# Side-chain edits in a nanobody against ribosomal protein uL6

The target is large ribosomal subunit protein uL6 from Chlorobium phaeobacteroides: MSRIGKMPIPLSNQAKIEITDTDLTVTGPKGKLHQALTPQVIITQEDGVVTVQRIDDSKKAKAMHGLYRVLISNMVEGVTNGFTRKLEIAGVGYRAELKNDFLALTLGYSHMIYFKAPDEITIQVPDQTTILVTGIDKALVGQVAAKIRSFRKPEPYRGKGIKYEGEVIRRKEGKAAGK

The starting nanobody is: EVQLVESGGGLVQPGGSLRLSCAASGRTFSIFLNAWYRQAPGKGRELVAGIYSSGRIIYADSVKGRFTISRDNAKNTLYLQMNSLRPEDTAVYYCVALLGGTGGPLIVSEDTRWYWGQGTLVTVSS

Structure prediction before any mutation:
Amino acid sequence: MSRIGKMPIPLSNQAKIEITDTDLTVTGPKGKLHQALTPQVIITQEDGVVTVQRIDDSKKAKAMHGLYRVLISNMVEGVTNGFTRKLEIAGVGYRAELKNDFLALTLGYSHMIYFKAPDEITIQVPDQTTILVTGIDKALVGQVAAKIRSFRKPEPYRGKGIKYEGEVIRRKEGKAAGK
Amino acid sequence: EVQLVESGGGLVQPGGSLRLSCAASGRTFSIFLNAWYRQAPGKGRELVAGIYSSGRIIYADSVKGRFTISRDNAKNTLYLQMNSLRPEDTAVYYCVALLGGTGGPLIVSEDTRWYWGQGTLVTVSS
């Protein structure tokens, strides 16, 4: 099998990958991420290209191989460029703002919702209907974005609520409503 | 530069045992992982067993309980005791050393070096 024919992980000039027998650490300009290493894979470098090798052809090793290729790729991207998820709010009177360390949401309930993100996550509200969730850990960014959306998921009749940027909301109030 | 020389391969009947040795020579400043790989006819190379510089040992699931890896640091020699051999263990066995670091973390994004021996054939057949 050709070494070049594997699906290598591109290494940013700005990312440093360190391993021990049990741990993987990726460091870059935006921060540092840590991950436990499974004994099912070995991480190597050849000619400036990082590869993940499974220890054998077992189903367990194949699964860990695929998982760790994605994990390492996301870690390198995260510490180099970061991840941002954009949320949009629809609905008259619905809005978001930052109050001290909290995201404050007005979503049509009898009370405001206050949310504090983990320290690793930066929330920005560039206008009252847009929420940006930024961090170096892709999974954590996704989890936080999903949690914020869950406070009021888009409803099918008027599309009111919090949605991901570009999310298509199926409407039930009829076609061409609101021309 | 590191040279790895395997010995101890041969023909053995199913259920038998063999002990492989790998002598390392040359300038070996830091071995992060010392391991046995094997390649069966028509198949790719796969890890059999390895020892990290920390002393942590790993085994492929297919050999757990049957094979024992060990290292004699004074002799700079890696061993593989293979018991209860099966026909599917037939392969060329390679000694492998991954160099890097000086007892600390291996910096994968910098110069790391794999060294392979010439291989020793193990045939398990009636």

The site centres on two stretches of the target, Lys16 to Thr22 and Pro39 to Gln45, where strands bearing isoleucines and threonines adjoin loops. The nanobody's CDR3 loop forms backbone hydrogen bonds with target Ile17 and Ile19. CDR1 lies against target Ile19, Thr20 and Ile42, CDR2 gathers around target Asp21, and the framework reaches target Ile55 and Asp56.

All structures and outcomes here are computed, and none is measured. Numbering is sequential along each chain and follows no antibody scheme. Residues belong to the nanobody unless assigned to the target. Each variant is built on and compared with the current lead, initially the starting design.

(1) Ile58His + Val108Ile is predicted to destabilize the complex greatly. Ile58 only grazes target Pro39, whereas Val108 pairs its backbone with target Ile17 and nestles among target Ile17, Ile19, Thr44 and Gln45. The variant cannot be placed reliably, and the effects of its two edits cannot be separated.

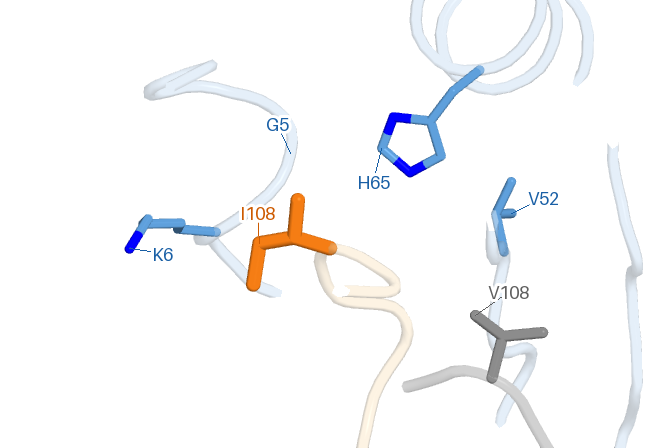
Val108Ile, with the old binder overlaid on the new pose, shows the old side chain in gray, the new in orange and target Gly5, Lys6, Val52 and His65 in blue. Throughout, dashed lines are the polar contacts of just the one model drawn; the description keeps to bonds found in a majority of the models.

(2) Tyr52Val comes out far behind in the prediction. The CDR2 tyrosine rests against target Asp21, and with valine no dependable binding mode emerges. A short, branched side chain probably cannot supply the same contact surface.

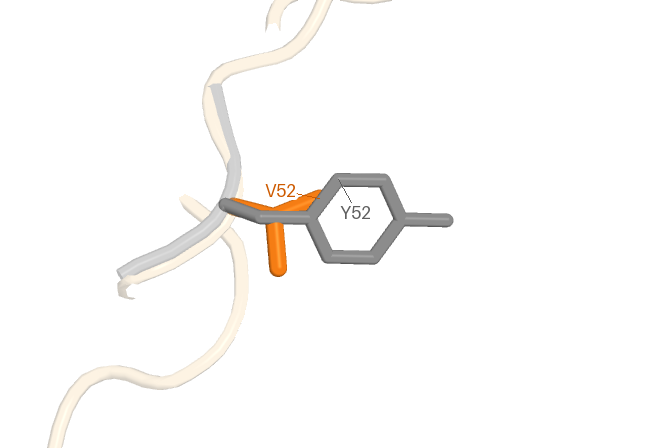
Tyr52Val, with the old binder overlaid on the new pose and no target residue near enough to draw.

(3) Tyr59Ser leaves predicted affinity essentially unchanged. Either residue merely brushes target Ile55, suggesting that the ring contributes little. Elsewhere, Tyr37 gains a hydrogen bond to target Gln53, while Leu47 loses its backbone bond to target Ile55. The edit is not kept.

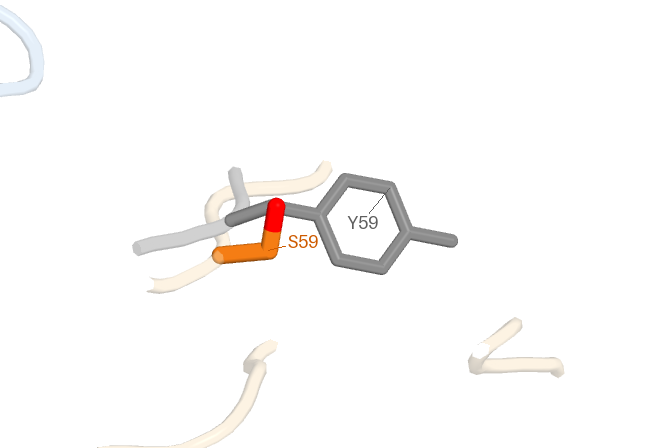
Tyr59Ser, with no target residue near enough to draw.

(4) With Phe32Val, predicted affinity decreases sharply. The CDR1 phenylalanine covers target Ile19 and Thr20, whereas the variant's position is uncertain. Valine is also hydrophobic, so the ring's size and shape appear to matter.

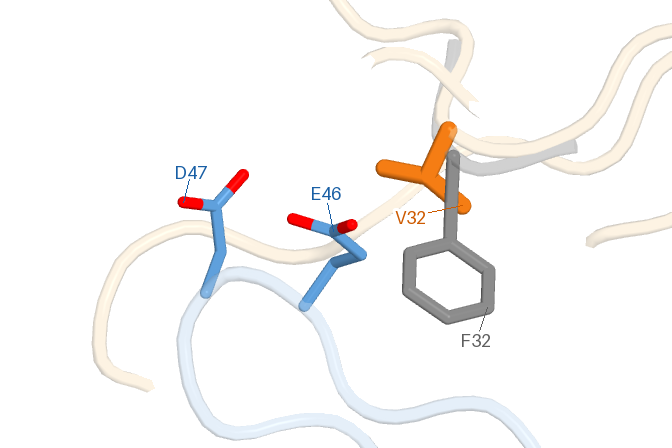
Phe32Val near target Glu46 and Asp47, with the old binder overlaid on the new pose.

(5) Tyr52Lys is predicted to destabilize the complex severely. Lysine could in principle form a salt bridge with target Asp21, but no reliable arrangement results. A flexible, charged chain seems a poor substitute for the tyrosine's packing.

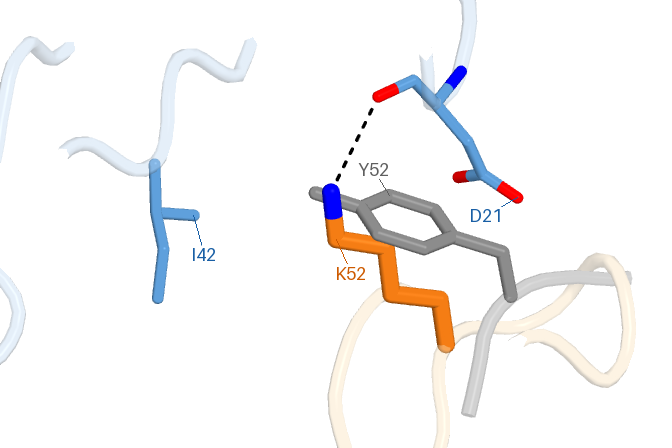
Tyr52Lys beside target Asp21 and Ile42.

(6) Pro105Tyr + Val108Met falls far behind in the prediction. Pro105 normally sits against target Thr20, and Val108 among the isoleucines of the same target strand. The variant has no well-defined placement. Either edit might disturb the backbone pairing of CDR3, and this result alone cannot say which.

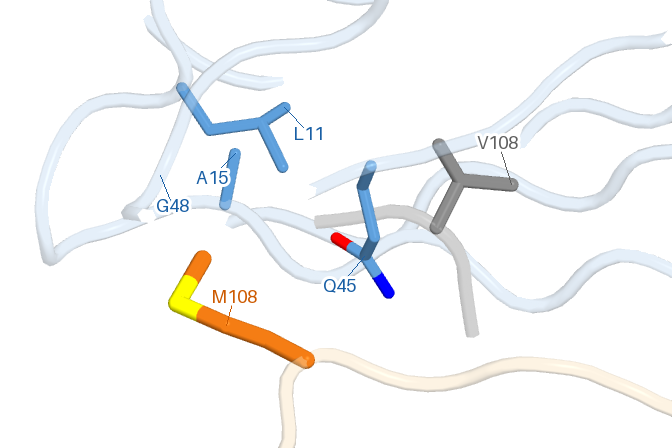
Val108Met near target Leu11, Ala15, Gln45 and Gly48, with the old binder overlaid on the new pose.

(7) For Arg56Gln, predicted affinity decreases steeply. Arginine hydrogen-bonds to the backbone of target Asp21 and lies along target Asp21 and Thr22, while the variant's contacts cannot be assigned with confidence. Glutamine is shorter and neutral, so it may lack the reach or charge that suits this acidic loop.

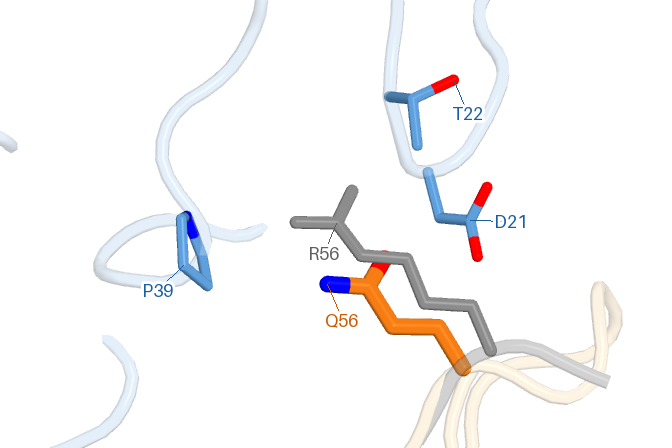
Arg56Gln beside target Asp21, Thr22 and Pro39.

(8) Tyr52His comes out behind by a wide margin in the prediction. Histidine retains a ring to set against target Asp21, yet it too leaves the binding mode unresolved. Aromatic character alone appears insufficient, and tyrosine's larger ring or its hydroxyl may be needed.

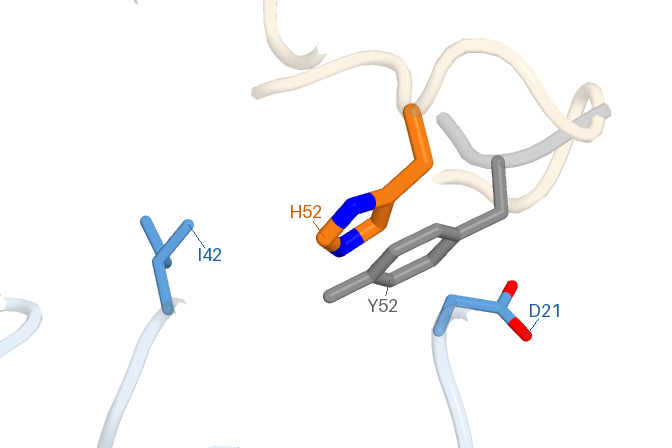
Tyr52His beside target Asp21 and Ile42.

(9) Val108Leu is about level with the current lead in the prediction. Leucine preserves valine's backbone bond and packing partners and also reaches target Val50. Losses elsewhere, including the packing of Leu33 against target Ile42 and of Leu106 against target Ile19, may offset that gain. Valine stays.

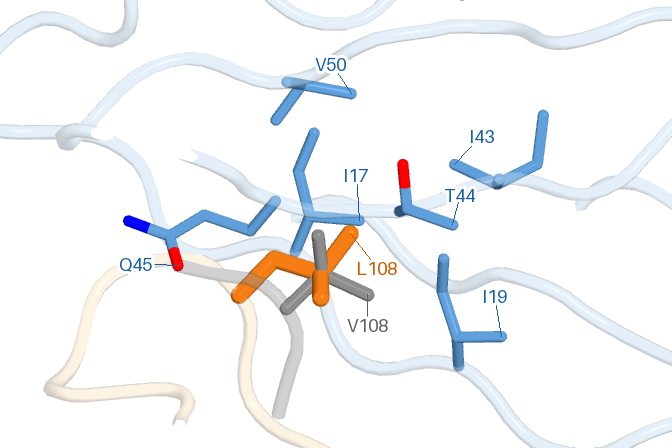
Val108Leu among target Ile17, Ile19, Ile43, Thr44, Gln45 and Val50.

(10) With Phe32His, predicted affinity probably decreases. Histidine gives up the contacts with target Ile19 and Thr20 and finds no lasting replacement. The nanobody shifts, and the backbone bond of Leu106 moves from target Ile19 to target Thr20. A smaller, more polar ring may hold this partly hydrophobic patch less well.

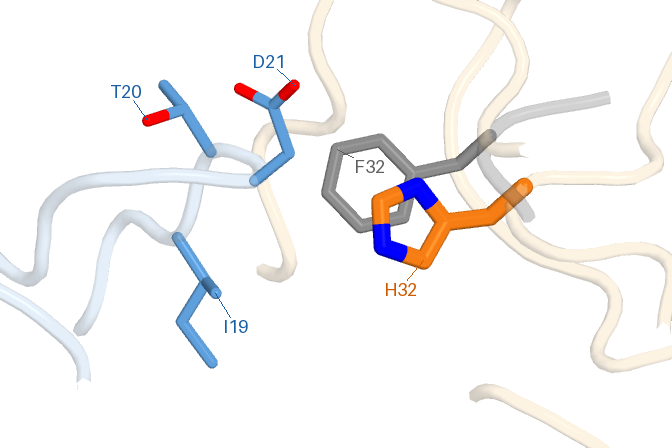
Phe32His beside target Ile19, Thr20 and Asp21.

(11) Trp114Asp is predicted to destabilize the complex strongly. The CDR3 tryptophan spans target Ile42 and Thr44, and the variant finds no convincing orientation. Replacing a broad indole with a small carboxylate presumably removes packing and puts charge against a largely nonpolar surface.

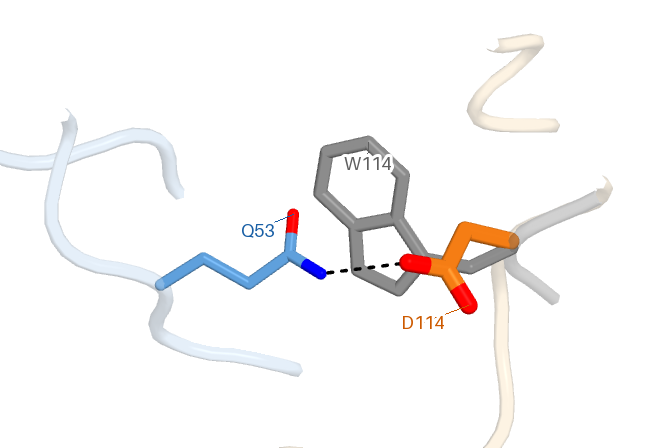
Trp114Asp near target Gln53, with the old binder overlaid on the new pose.

(12) Pro105Tyr alone comes out far behind in the prediction. The proline's contact with target Thr20 gives way to an ill-defined complex. Its compact, rigid ring may shape CDR3 for strand pairing. This edit could account for variant 6 by itself, leaving the effect of Val108Met unknown.

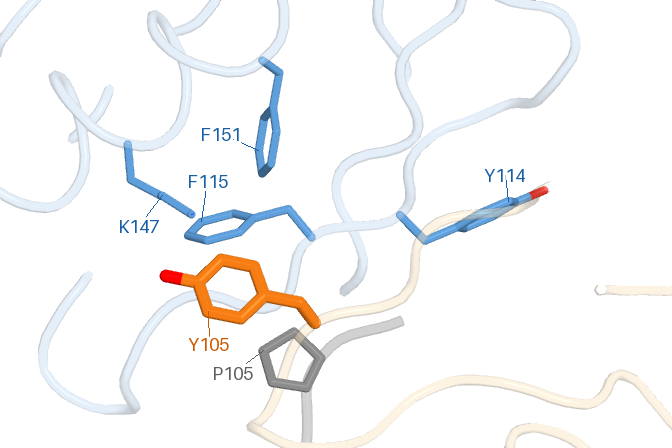
Pro105Tyr near target Tyr114, Phe115, Lys147 and Phe151, with the old binder overlaid on the new pose.

(13) Ile107Val makes no appreciable difference to predicted affinity. Isoleucine leans on target Lys16, whereas valine only skims target Ile17, Glu18 and Gln45. Packing around target Ile19 thins, while Ile58 gains contact with target Ile42. The isoleucine's own contact thus seems dispensable, but the edit is not retained.

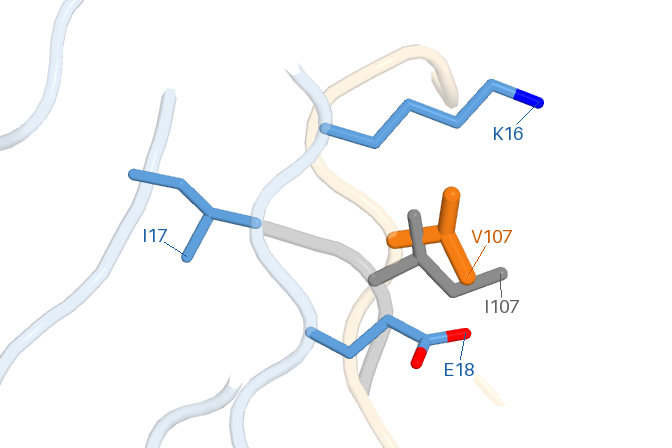
Ile107Val beside target Lys16, Ile17 and Glu18.

(14) Tyr52Lys + Glu110Ser brings a large decrease in predicted affinity. Glu110 has only a glancing contact with target Gln45, while Tyr52 rests on target Asp21. As with Tyr52Lys alone, the nanobody cannot be positioned reliably, so little can be inferred about Glu110Ser.

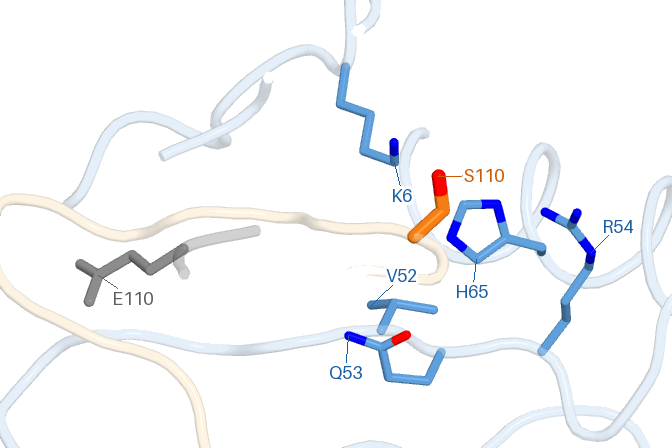
Glu110Ser near target Lys6, Val52, Gln53, Arg54 and His65, with the old binder overlaid on the new pose.

(15) Ile107Thr comes out ahead in the prediction and becomes the current lead. Threonine gives up the packing against target Lys16 and lightly touches target Glu18. Asp111 gains a hydrogen bond to the backbone of target Asp47, although their negative charges now lie close together. Since the similarly sized valine brings no gain, the hydroxyl may better suit the charged neighbours of position 107, but the contacts do not establish this.

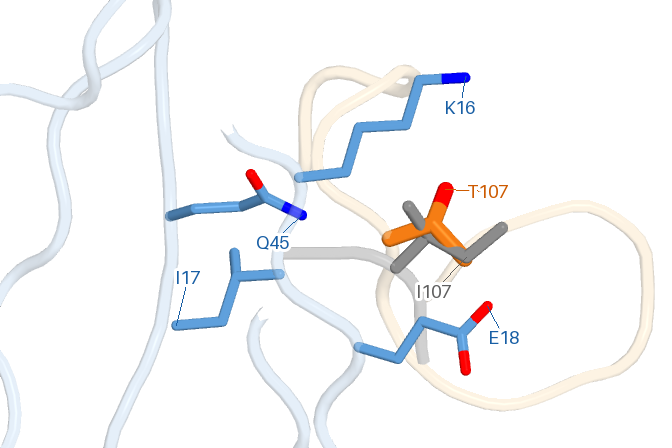
Ile107Thr beside target Lys16, Ile17, Glu18 and Gln45.

(16) Phe29Ser + Ile57Thr is predicted to stabilize the complex, and both edits are carried forward. Each replaces a hydrophobic side chain with a smaller polar one, in CDR1 and CDR2 respectively. Neither position engages the target consistently before or after, so the contacts do not explain the gain, and neither edit can be credited alone.

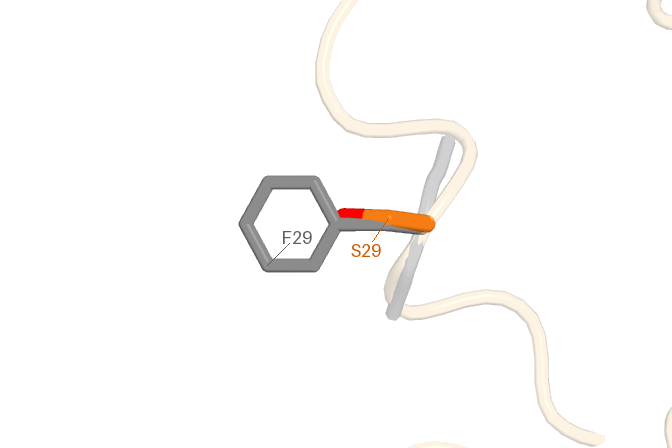
Phe29Ser, with no target residue near enough to draw.

(17) With Asp111Leu, predicted affinity increases, and the edit joins the current lead. Aspartate touches target Glu46 and bonds to the backbone of target Asp47, placing negative charge beside an acidic stretch. Leucine instead lies against target Thr44 and makes a backbone hydrogen bond to target Gln45, while Phe32 and Val108 regain contact with target Ile19. Reduced repulsion and better packing together plausibly outweigh the loss of the hydrogen bonds from Thr112 to target Gln45.

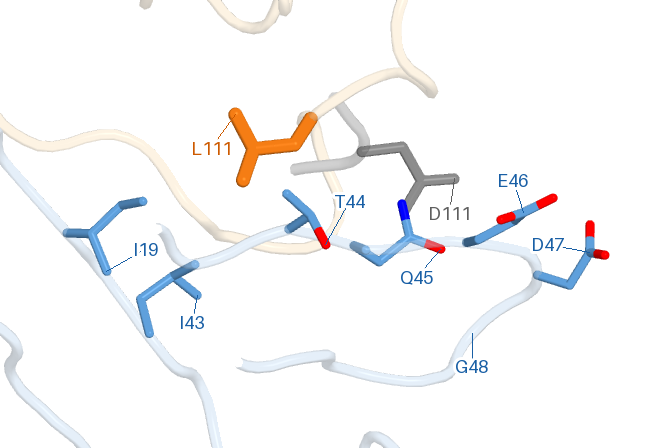
Asp111Leu with target Ile19 and the target stretch from Ile43 to Gly48.

(18) Leu111Lys ends far behind the current lead in the prediction. Lysine loses leucine's contacts and only brushes target Gln45, Glu46 and Asp47. The nanobody shifts and Phe32 leaves target Ile19, although Arg56 gains a salt bridge with target Asp21. Lysine also lacks aspartate's negative charge, so leucine's advantage probably depends on its nonpolar packing.

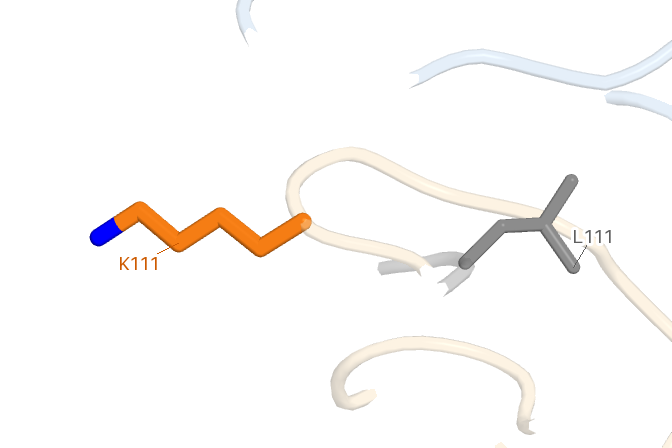
Leu111Lys, with the old binder overlaid on the new pose and no target residue near enough to draw.

The best design overall carries Phe29Ser + Ile57Thr + Ile107Thr + Asp111Leu: EVQLVESGGGLVQPGGSLRLSCAASGRTSSIFLNAWYRQAPGKGRELVAGIYSSGRTIYADSVKGRFTISRDNAKNTLYLQMNSLRPEDTAVYYCVALLGGTGGPLTVSELTRWYWGQGTLVTVSS

It comes out far ahead of the starting design in the prediction, and its interface is modelled with moderate confidence.

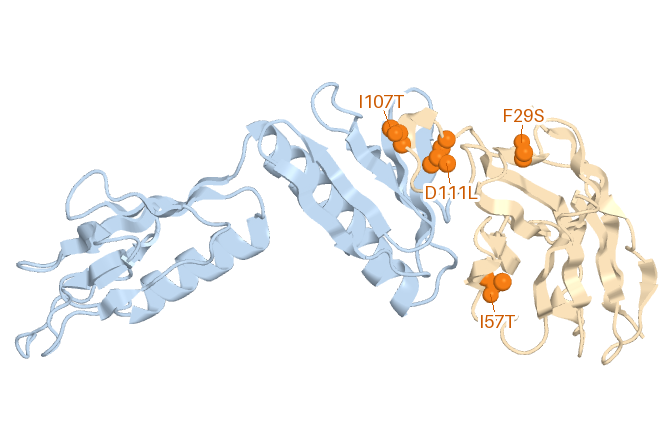
The whole final complex, with the target in pale blue, the binder in pale orange and the side chains that differ from the start as orange spheres.

Against this target, the predictions favor a CDR3 whose backbone pairs with target Ile19 and Ile17 through positions 106 and 108, with proline at 105 and valine or leucine at 108. Around it they favor large aromatic side chains: Phe32 on target Ile19 and Thr20, Tyr52 on target Asp21, and Trp114 on target Ile42. The long, basic Arg56 is preferred at the target's Asp21 loop. Small, polar threonine suits position 107 and nonpolar leucine suits 111, while Ser29 and Thr57 are supported only as a pair. The predictions argue against smaller or more polar replacements for the three aromatics, tyrosine at 105 and glutamine at 56. They also disfavor trading packing for positive charge at 52 or 111, even with acidic target residues nearby.